# A nanobody against a Comamonas phage tail assembly protein

The binder covers a surface of the Comamonas phage tail assembly protein that combines a short strand near the N-terminus, a largely hydrophobic helical face, and a charged stretch near the C-terminus.

Target sequence: MQTAEQITAGAAPDPSQVNPVELNTVTLQQPIKRGDTTITKVQLRVPLGGALRGIVLPELMHMQADAIMLVLPRITTPTLVKQEVENMHPADLVACGAMITRFLVPDSVMESLQQ

Starting nanobody: QVKLEESGGGLVQAGGSLRLSCAASERASRIFAMAWFRQAPGAEREFVAVIYWFFGSTYYADSVKGRFTISRDNAKVTVYLQMNNLKREDTAVYFCAVQVNVGFLKKPEYFDYWGQGTQVTVSS

Here is the predicted structure of the unmutated complex.
């Protein structure tokens, strides 16, 4: 990440010079070990209708753990498997859930939930 | 591409109060946290306060607990820092920062966009 001295103020961006910021990522409080490798960060994508099949949407919108754990293998990069999600640190599961709710609800509804 | 516009810094006598504000150019739905960090001359940038945008939870550095209050206005996408009972050691440049990707809330490297900073000077 850029330091505060390097944060660019105010200039019109040139599309050819935009430095991409990763979007929709969760840095894990407890990294997930996968053999010799370690997953320290996951990227979540918007769960389109196929990814929501079999999910009780009110449960997902209210961040119920079972709903979050069912959807995460369908929308994570790297793809998390069921066992990894079931063993996820609770703070990481909550972070993922918060990201998912931002995908599912309009801004006006989200503002009400944040009261 | 989030622009942060800070205001409210200045010179104040010890025991006095200041209120900082920081307006973000991004929609509230894309923000996970907004925070204040500070940097005194010759020191590293240190965590002051953070508000987690989704739940409204607040966290403070031990050195400012009970004296500083972070708050927000969702409609204006603006965070505030009310600083009471100011001390000389509070003198610093105060930076507003925004987290759009979830990460640790008290470490500057996990904040994606930063304001230019506003000077707070506490005189004896």

Residues are numbered sequentially along each chain, not by an antibody scheme. All structures and shifts in binding described here are computed, and none has been checked by measurement. Every change is in the binder, and each mutant is built from and compared with the reference, the best design so far.

## CDR1 and CDR2 against the helices

The model says Ser29Val weakens the interface. In CDR1, Ser29 hydrogen-bonds to target Asp107 and, through its backbone, to target Arg102. Valine is branched and has no hydroxyl, so it may fit this polar spot poorly, but the mutant's pose is too uncertain to tell.

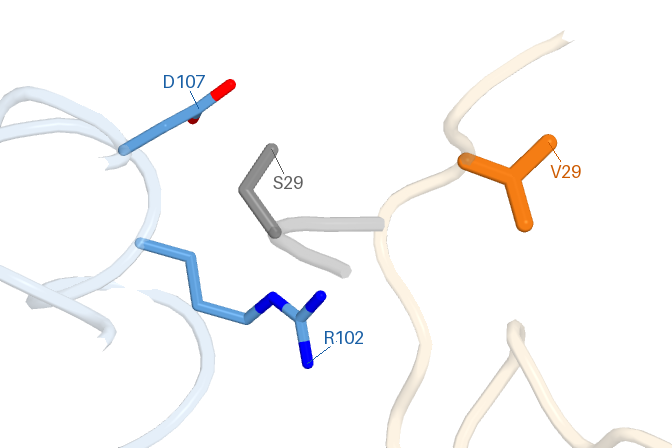
Ser29Val laid onto the earlier pose near target Arg102 and Asp107, with the old side chain gray, the new one orange and target residues blue. Only one of the repeated predictions is pictured each time, with dashes for its possible hydrogen bonds; a bond that most other predictions lack is treated as absent in the text.

With Ala28Thr and Phe54Ile, the binder is predicted to grip about the same. Position 28 loses its backbone hydrogen bond to target Arg102. In CDR2, Phe54 lies against target Met63, Ala98, Thr101 and Met110, whereas isoleucine keeps only Ala98. The binder shifts and its Asp112 meets target Val21, perhaps compensating. The reference stays.

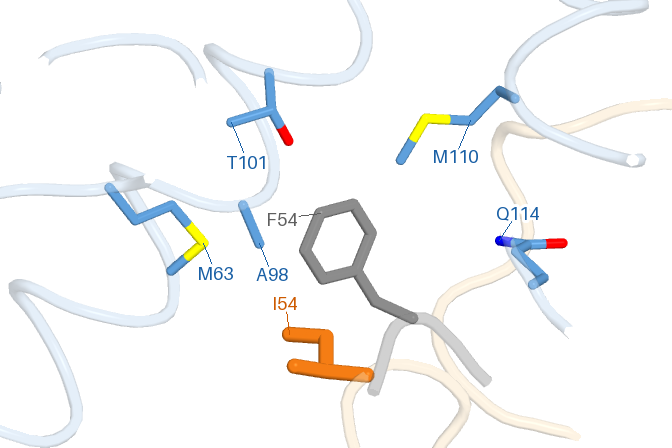
Phe54Ile beside target Met63, Ala98, Thr101 and Met110.

## The target strand and the loops around it

Introduced into CDR3, Val102Gly gives a greatly improved predicted affinity. Both residues form backbone hydrogen bonds with target Thr25 and Thr27, and glycine gives up valine's contact with target Val26. The binder resettles: Phe32 moves from target Ala98 to Ala95, Phe104 moves from target Gln29 to Val94, and the backbone bond to target Arg102 made by Ile31 gives way to one from Val100. Removing the side chain probably lets the loop seat better between strand and helix. This mutant becomes the reference.

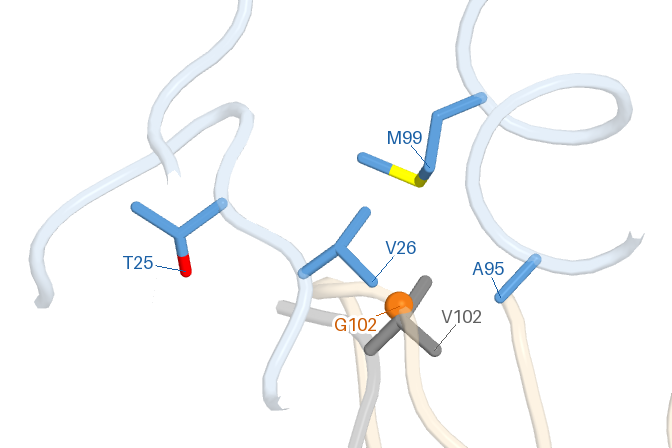
Val102Gly among target Thr25, Val26, Ala95 and Met99.

The model says Thr58Ile greatly weakens the interface. Thr58 in CDR2 has no lasting contact with the target, and the mutant cannot be placed reliably, so the contacts offer no explanation.

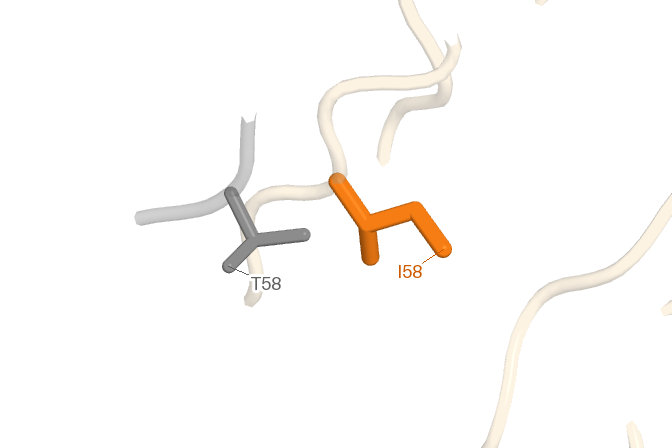
Thr58Ile, with no target residue close enough to be drawn.

With Ala28Thr and Gly102Val, the predicted grip is far worse. Ala28 only grazes target Glu111 and Gln114, while Gly102 pairs with the strand, and the mutant has no dependable pose. The returning valine is the likelier cause, since removing it alone helps so much.

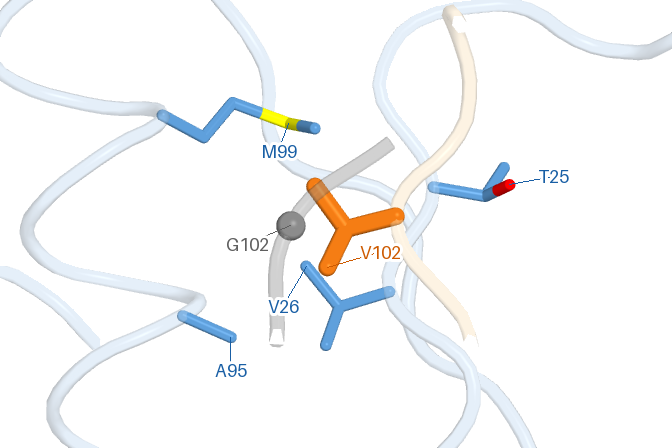
Gly102Val near target Thr25, Val26, Ala95 and Met99.

Together, Trp53Phe and Leu105Gly give an improved predicted affinity. Either ring at CDR2 position 53 just brushes target Gln114, and glycine in CDR3 drops the leucine's contact with target Gln29. As the pose adjusts, binder Arg30 gains a salt bridge to target Asp107 and Phe54 gains contact with target Thr101. The benefit seems indirect and cannot be assigned to either change. Both enter the reference.

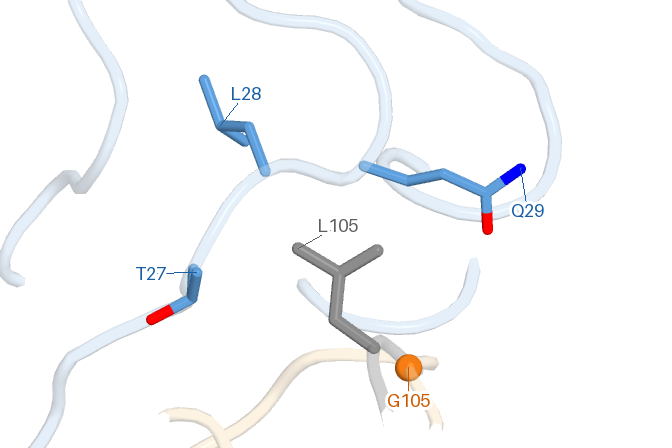
Leu105Gly beside target Thr27, Leu28 and Gln29.

The model says Asn101Trp, Gly102Ile and Phe104Trp together weaken the interface severely. In the reference, Asn101 hydrogen-bonds to the backbone of target Glu22, Asn24 and Thr25, Gly102 lies along the strand, and Phe104 covers target Ala91, Val94 and Ala95. No convincing pose emerges, plausibly because the enlarged loop no longer fits.

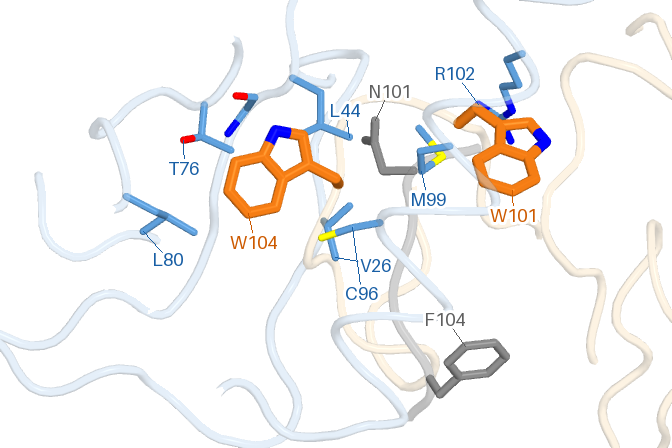
Asn101Trp and Phe104Trp laid onto the earlier pose, with target residues including Val26, Cys96, Met99 and Arg102.

## The helical face and the flanks of CDR3

With Phe32Val and Tyr110Leu, the binder is expected to grip worse. Phe32 in CDR1 rests on target Ala95, but valine loses that contact and only skims target Arg102. Leucine in CDR3 preserves the tyrosine's contact with target Thr27, so suspicion falls mainly on position 32.

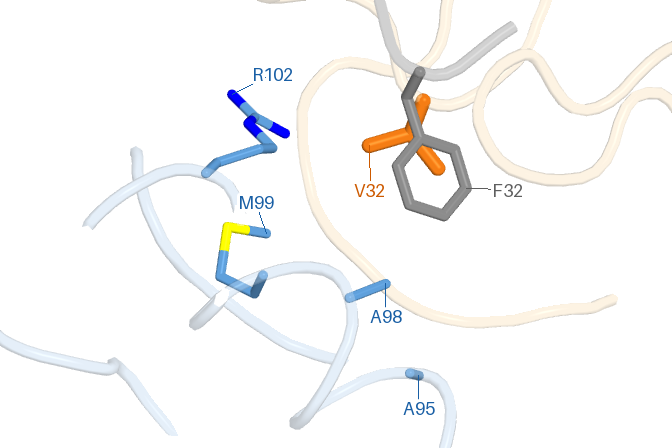
Phe32Val facing target Ala95, Ala98, Met99 and Arg102.

Introduced alone, Phe32Leu gives a badly compromised predicted affinity. Leucine also leaves target Ala95 and scarcely reaches target Arg102. In the shifted pose, Arg30 loses its salt bridge to target Asp107, and Phe54 comes off target Ala98 and Thr101. Hydrophobicity alone appears insufficient here, and the ring's reach and flat shape may position the neighbouring loops.

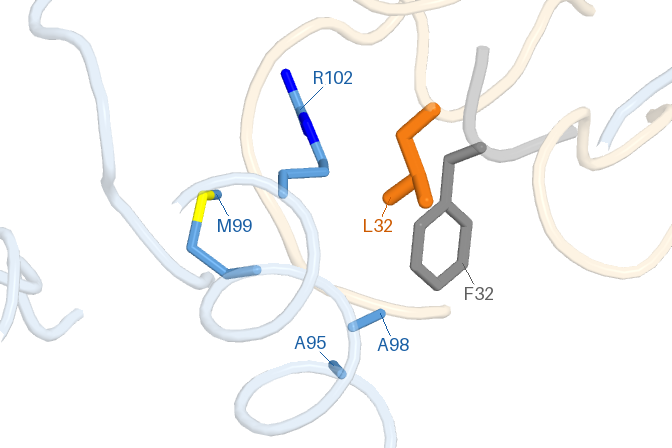
Phe32Leu facing target Ala95, Ala98, Met99 and Arg102.

The model says Gly102Asp, Lys106Arg and Tyr110Asp greatly weaken the interface. Asp102 keeps the strand pairing and adds contacts with target Val26, Ala95 and Met99, plus a salt bridge to target Arg102. However, the backbones of binder Arg30 and Val100 let go of that arginine, and Phe32 leaves target Ala95. Asp110 hardly touches target Thr27, and neither residue at binder position 106 engages steadily. The added contacts may come at the price of displacing better ones and partly burying a charge.

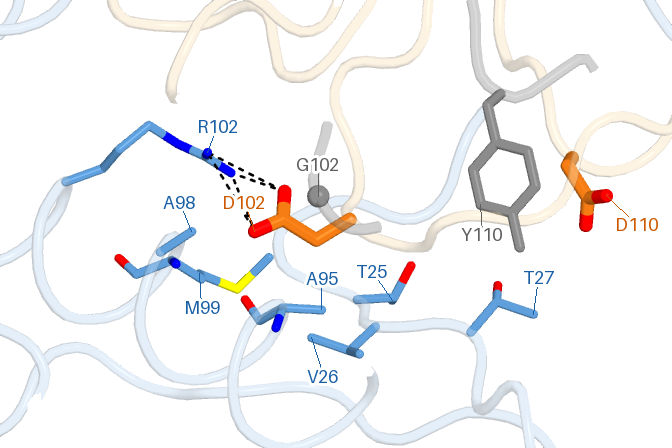
Gly102Asp and Tyr110Asp near target Thr25, Val26, Thr27, Ala95, Met99 and Arg102.

With Gly102Leu and Asp112Leu, the modelled grip is far worse. The changes replace the strand-pairing glycine and a CDR3 aspartate that leans on target Val21. The mutant's placement is unreliable, though crowding at binder position 102 would fit the other results.

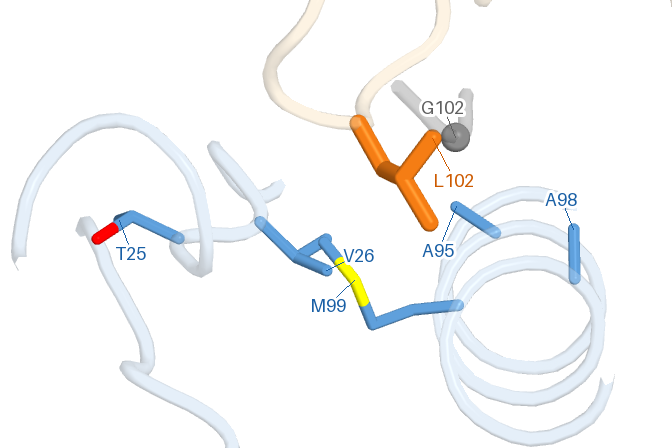
Gly102Leu near target Thr25, Val26, Ala95, Ala98 and Met99.

Introduced into CDR3, Phe104Met and Tyr113Asp lower the predicted affinity. Methionine retains target Ala91 and Val94 but misses Ala95, and aspartate abandons the tyrosine's contact with target Val21. Binder Asn101 also loosens from target Leu23 and Thr25, and the Arg30 salt bridge disappears. Both changes reduce nonpolar coverage, so either could be responsible.

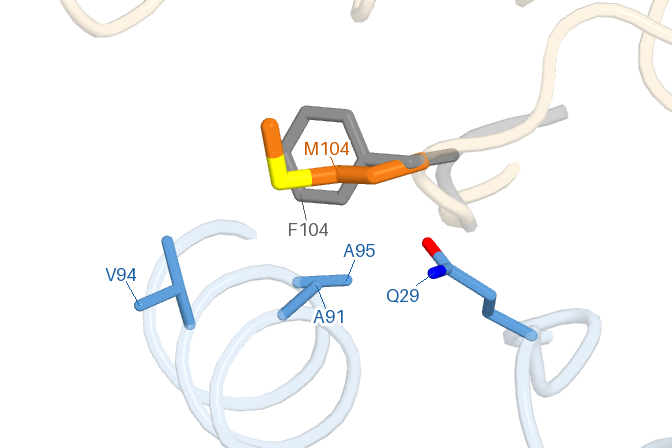
Phe104Met beside target Gln29, Ala91, Val94 and Ala95.

The model says Tyr52His and Gly102Val weaken the interface sharply. Neither residue at CDR2 position 52 holds the target. Val102 keeps the strand pairing and presses on target Ala95 and Met99, while Phe32 loses target Ala95 and Arg30 loses its backbone bond to target Arg102. As with aspartate, a side chain here seems to take space that Phe32 needs.

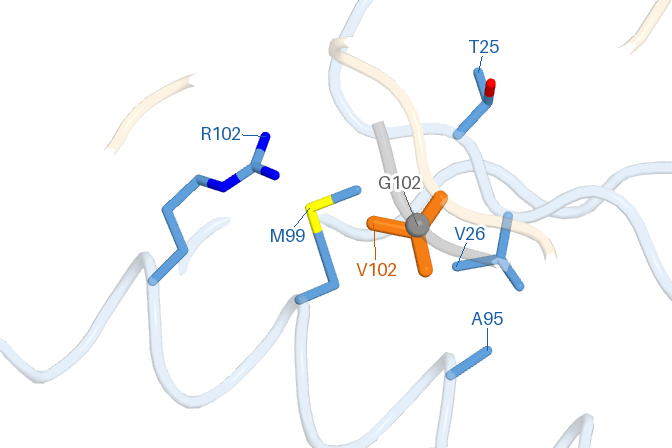
Gly102Val among target Thr25, Val26, Ala95, Met99 and Arg102.

With Asn101Ser and Tyr113Leu, the binder is predicted to grip far worse. Asparagine's hydrogen bonds to target Glu22, Asn24 and Thr25 give way to glancing contacts, probably because serine is too short to replace the amide. Leu113 leaves target Val21, as does Asp112, and the Arg30 salt bridge breaks. A new contact between Val100 and target Leu23 evidently does not compensate.

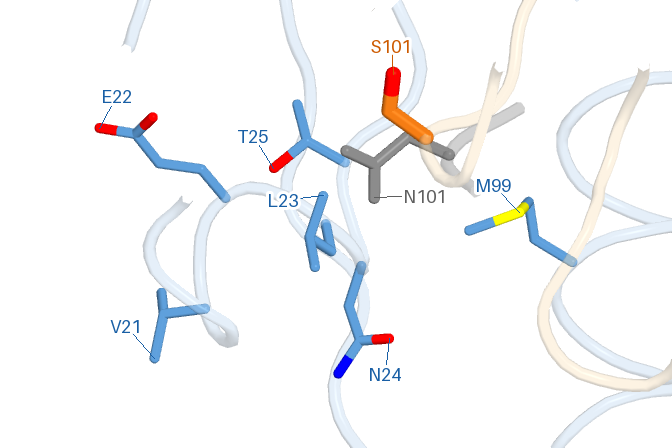
Asn101Ser beside target Glu22, Leu23, Asn24 and Thr25.

## The acidic patch and the CDR3 contacts

Introduced together, Ala28Ser, Ser29Ala and Glu109Asn give an improved predicted affinity. Ala29 gives up serine's hydrogen bonds to target Asp107 and Glu111, but stays against both and Met110 and forms a backbone bond to Glu111. Binder Arg30 now also nestles against Asp107. Ser28 remains peripheral, and Asn109 in CDR3 just reaches target Thr27. A closer fit of CDR1 may explain the gain, although no change is tested alone. All three join the reference.

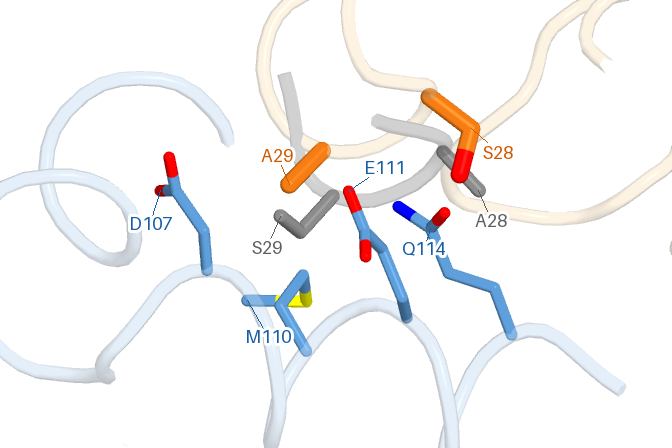
Ser29Ala and Ala28Ser beside target Asp107, Met110, Glu111 and Gln114.

The model says Arg27Gln weakens the interface. In CDR1, Arg27 lies across target Asp107 and Glu111 and forms a salt bridge with the latter. Neutral, shorter glutamine holds neither, and binder Ala29 loses them too. The arginine appears to tether this loop to the acidic patch.

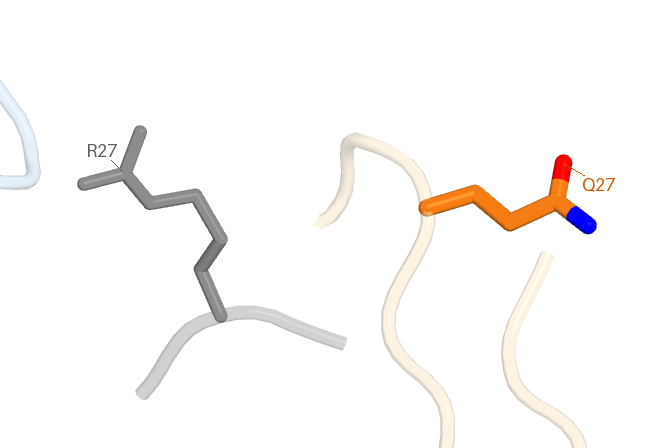
Arg27Gln with the old binder laid onto the new pose and no target residue close enough to be drawn.

With Ala29Asn and Phe104Leu, the expected grip is worse. Asn29 gains a hydrogen bond to target Asp107 but lacks the backbone bond to target Glu111, and binder Arg27 and Arg30 fit less snugly against the patch. Leu104, like methionine, misses target Ala95. Phe32 gains target Ala98, but crowding in CDR1 or the lost ring may outweigh this.

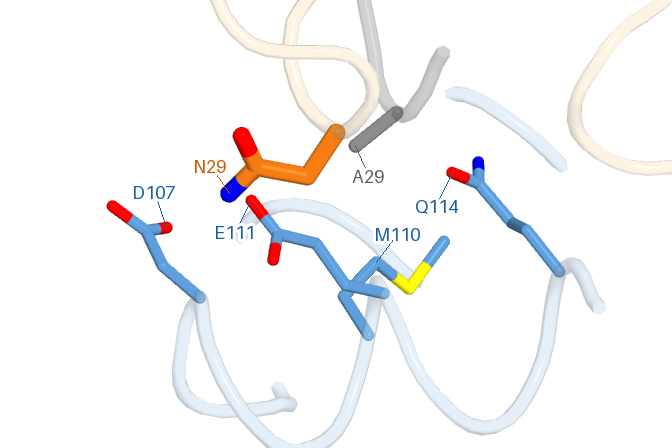
Ala29Asn near target Asp107, Met110, Glu111 and Gln114.

Introduced into CDR3, Asn101Val and Tyr110Leu leave the predicted affinity severely compromised. The model finds no trustworthy pose. Leu110 can keep the contact with target Thr27, as seen earlier, whereas valine cannot supply asparagine's side-chain hydrogen bonds, making position 101 the stronger suspect.

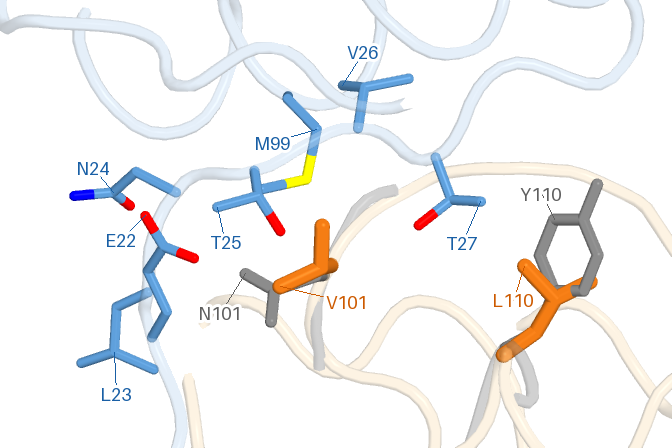
Asn101Val and Tyr110Leu laid onto the earlier pose along target Glu22 to Thr27.

The model says Arg27Lys, Phe104Trp and Tyr110Phe weaken the interface. Lysine forms its salt bridge with target Asp107 instead of Glu111, and Ala29 loses its backbone bond to Glu111, though Ser28 gains one to target Gln114. Trp104 hydrogen-bonds to the backbone of target Ala91 but leaves Val94, while Phe110 stays on target Thr27. Keeping charge and aromatic character is apparently not enough without the matching shapes.

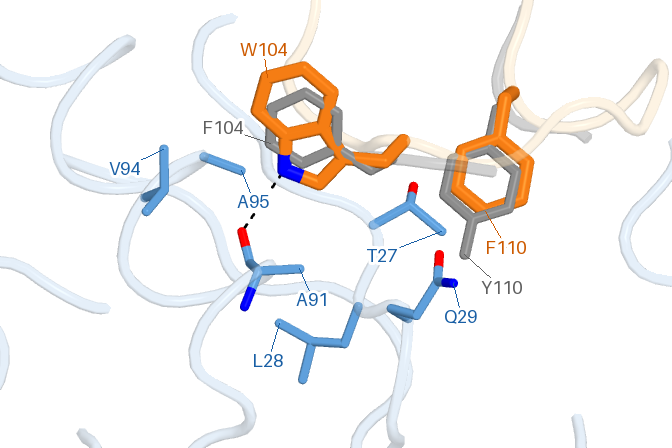
Phe104Trp and Tyr110Phe near target Thr27, Gln29, Ala91, Val94 and Ala95.

## The whole interface

The best design carries Ala28Ser, Ser29Ala, Trp53Phe, Val102Gly, Leu105Gly and Glu109Asn. Its interface is confidently modelled, and it is predicted to bind far better than the starting nanobody.

Final sequence: QVKLEESGGGLVQAGGSLRLSCAASERSARIFAMAWFRQAPGAEREFVAVIYFFFGSTYYADSVKGRFTISRDNAKVTVYLQMNNLKREDTAVYFCAVQVNGGFGKKPNYFDYWGQGTQVTVSS

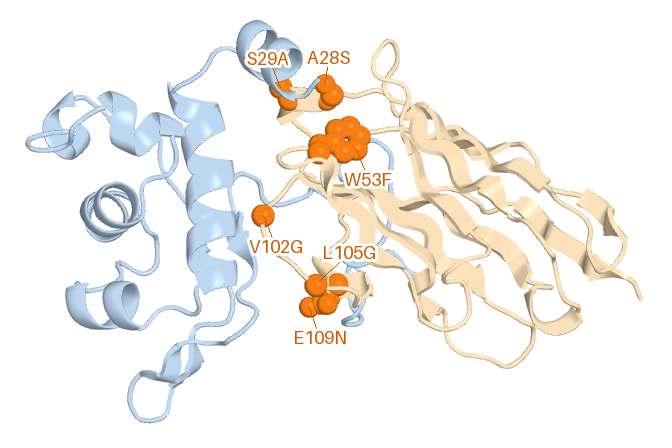
The final complex, with the target pale blue, the binder pale orange and side chains that differ from the start as orange spheres.

Along the target strand, the predictions favor an asparagine at binder position 101 to hydrogen-bond with the target backbone, followed by glycine at 102 to pair with target Thr25 and Thr27. Glycine has the clearest support, since every mutant that restores a side chain there fares far worse, even when it adds contacts. Binder Tyr110 and Tyr113 flank this pair on target Thr27 and Val21.

On the helical face, they favor phenylalanine at binder position 32 and, less conclusively, at 104. Phe54 and Phe55 extend the coverage toward target Met63, although an early mutant tolerates isoleucine at 54. At the acidic patch, they favor arginines at binder positions 27 and 30, facing target Glu111 and Asp107, with a small residue at 29. Target Arg102 is held by binder backbone groups.

The predictions argue against crowding the center of CDR3, replacing the Phe32 ring with an aliphatic side chain, or removing the charge at binder position 27. They also disfavor isoleucine at binder position 58, for reasons the contacts do not reveal.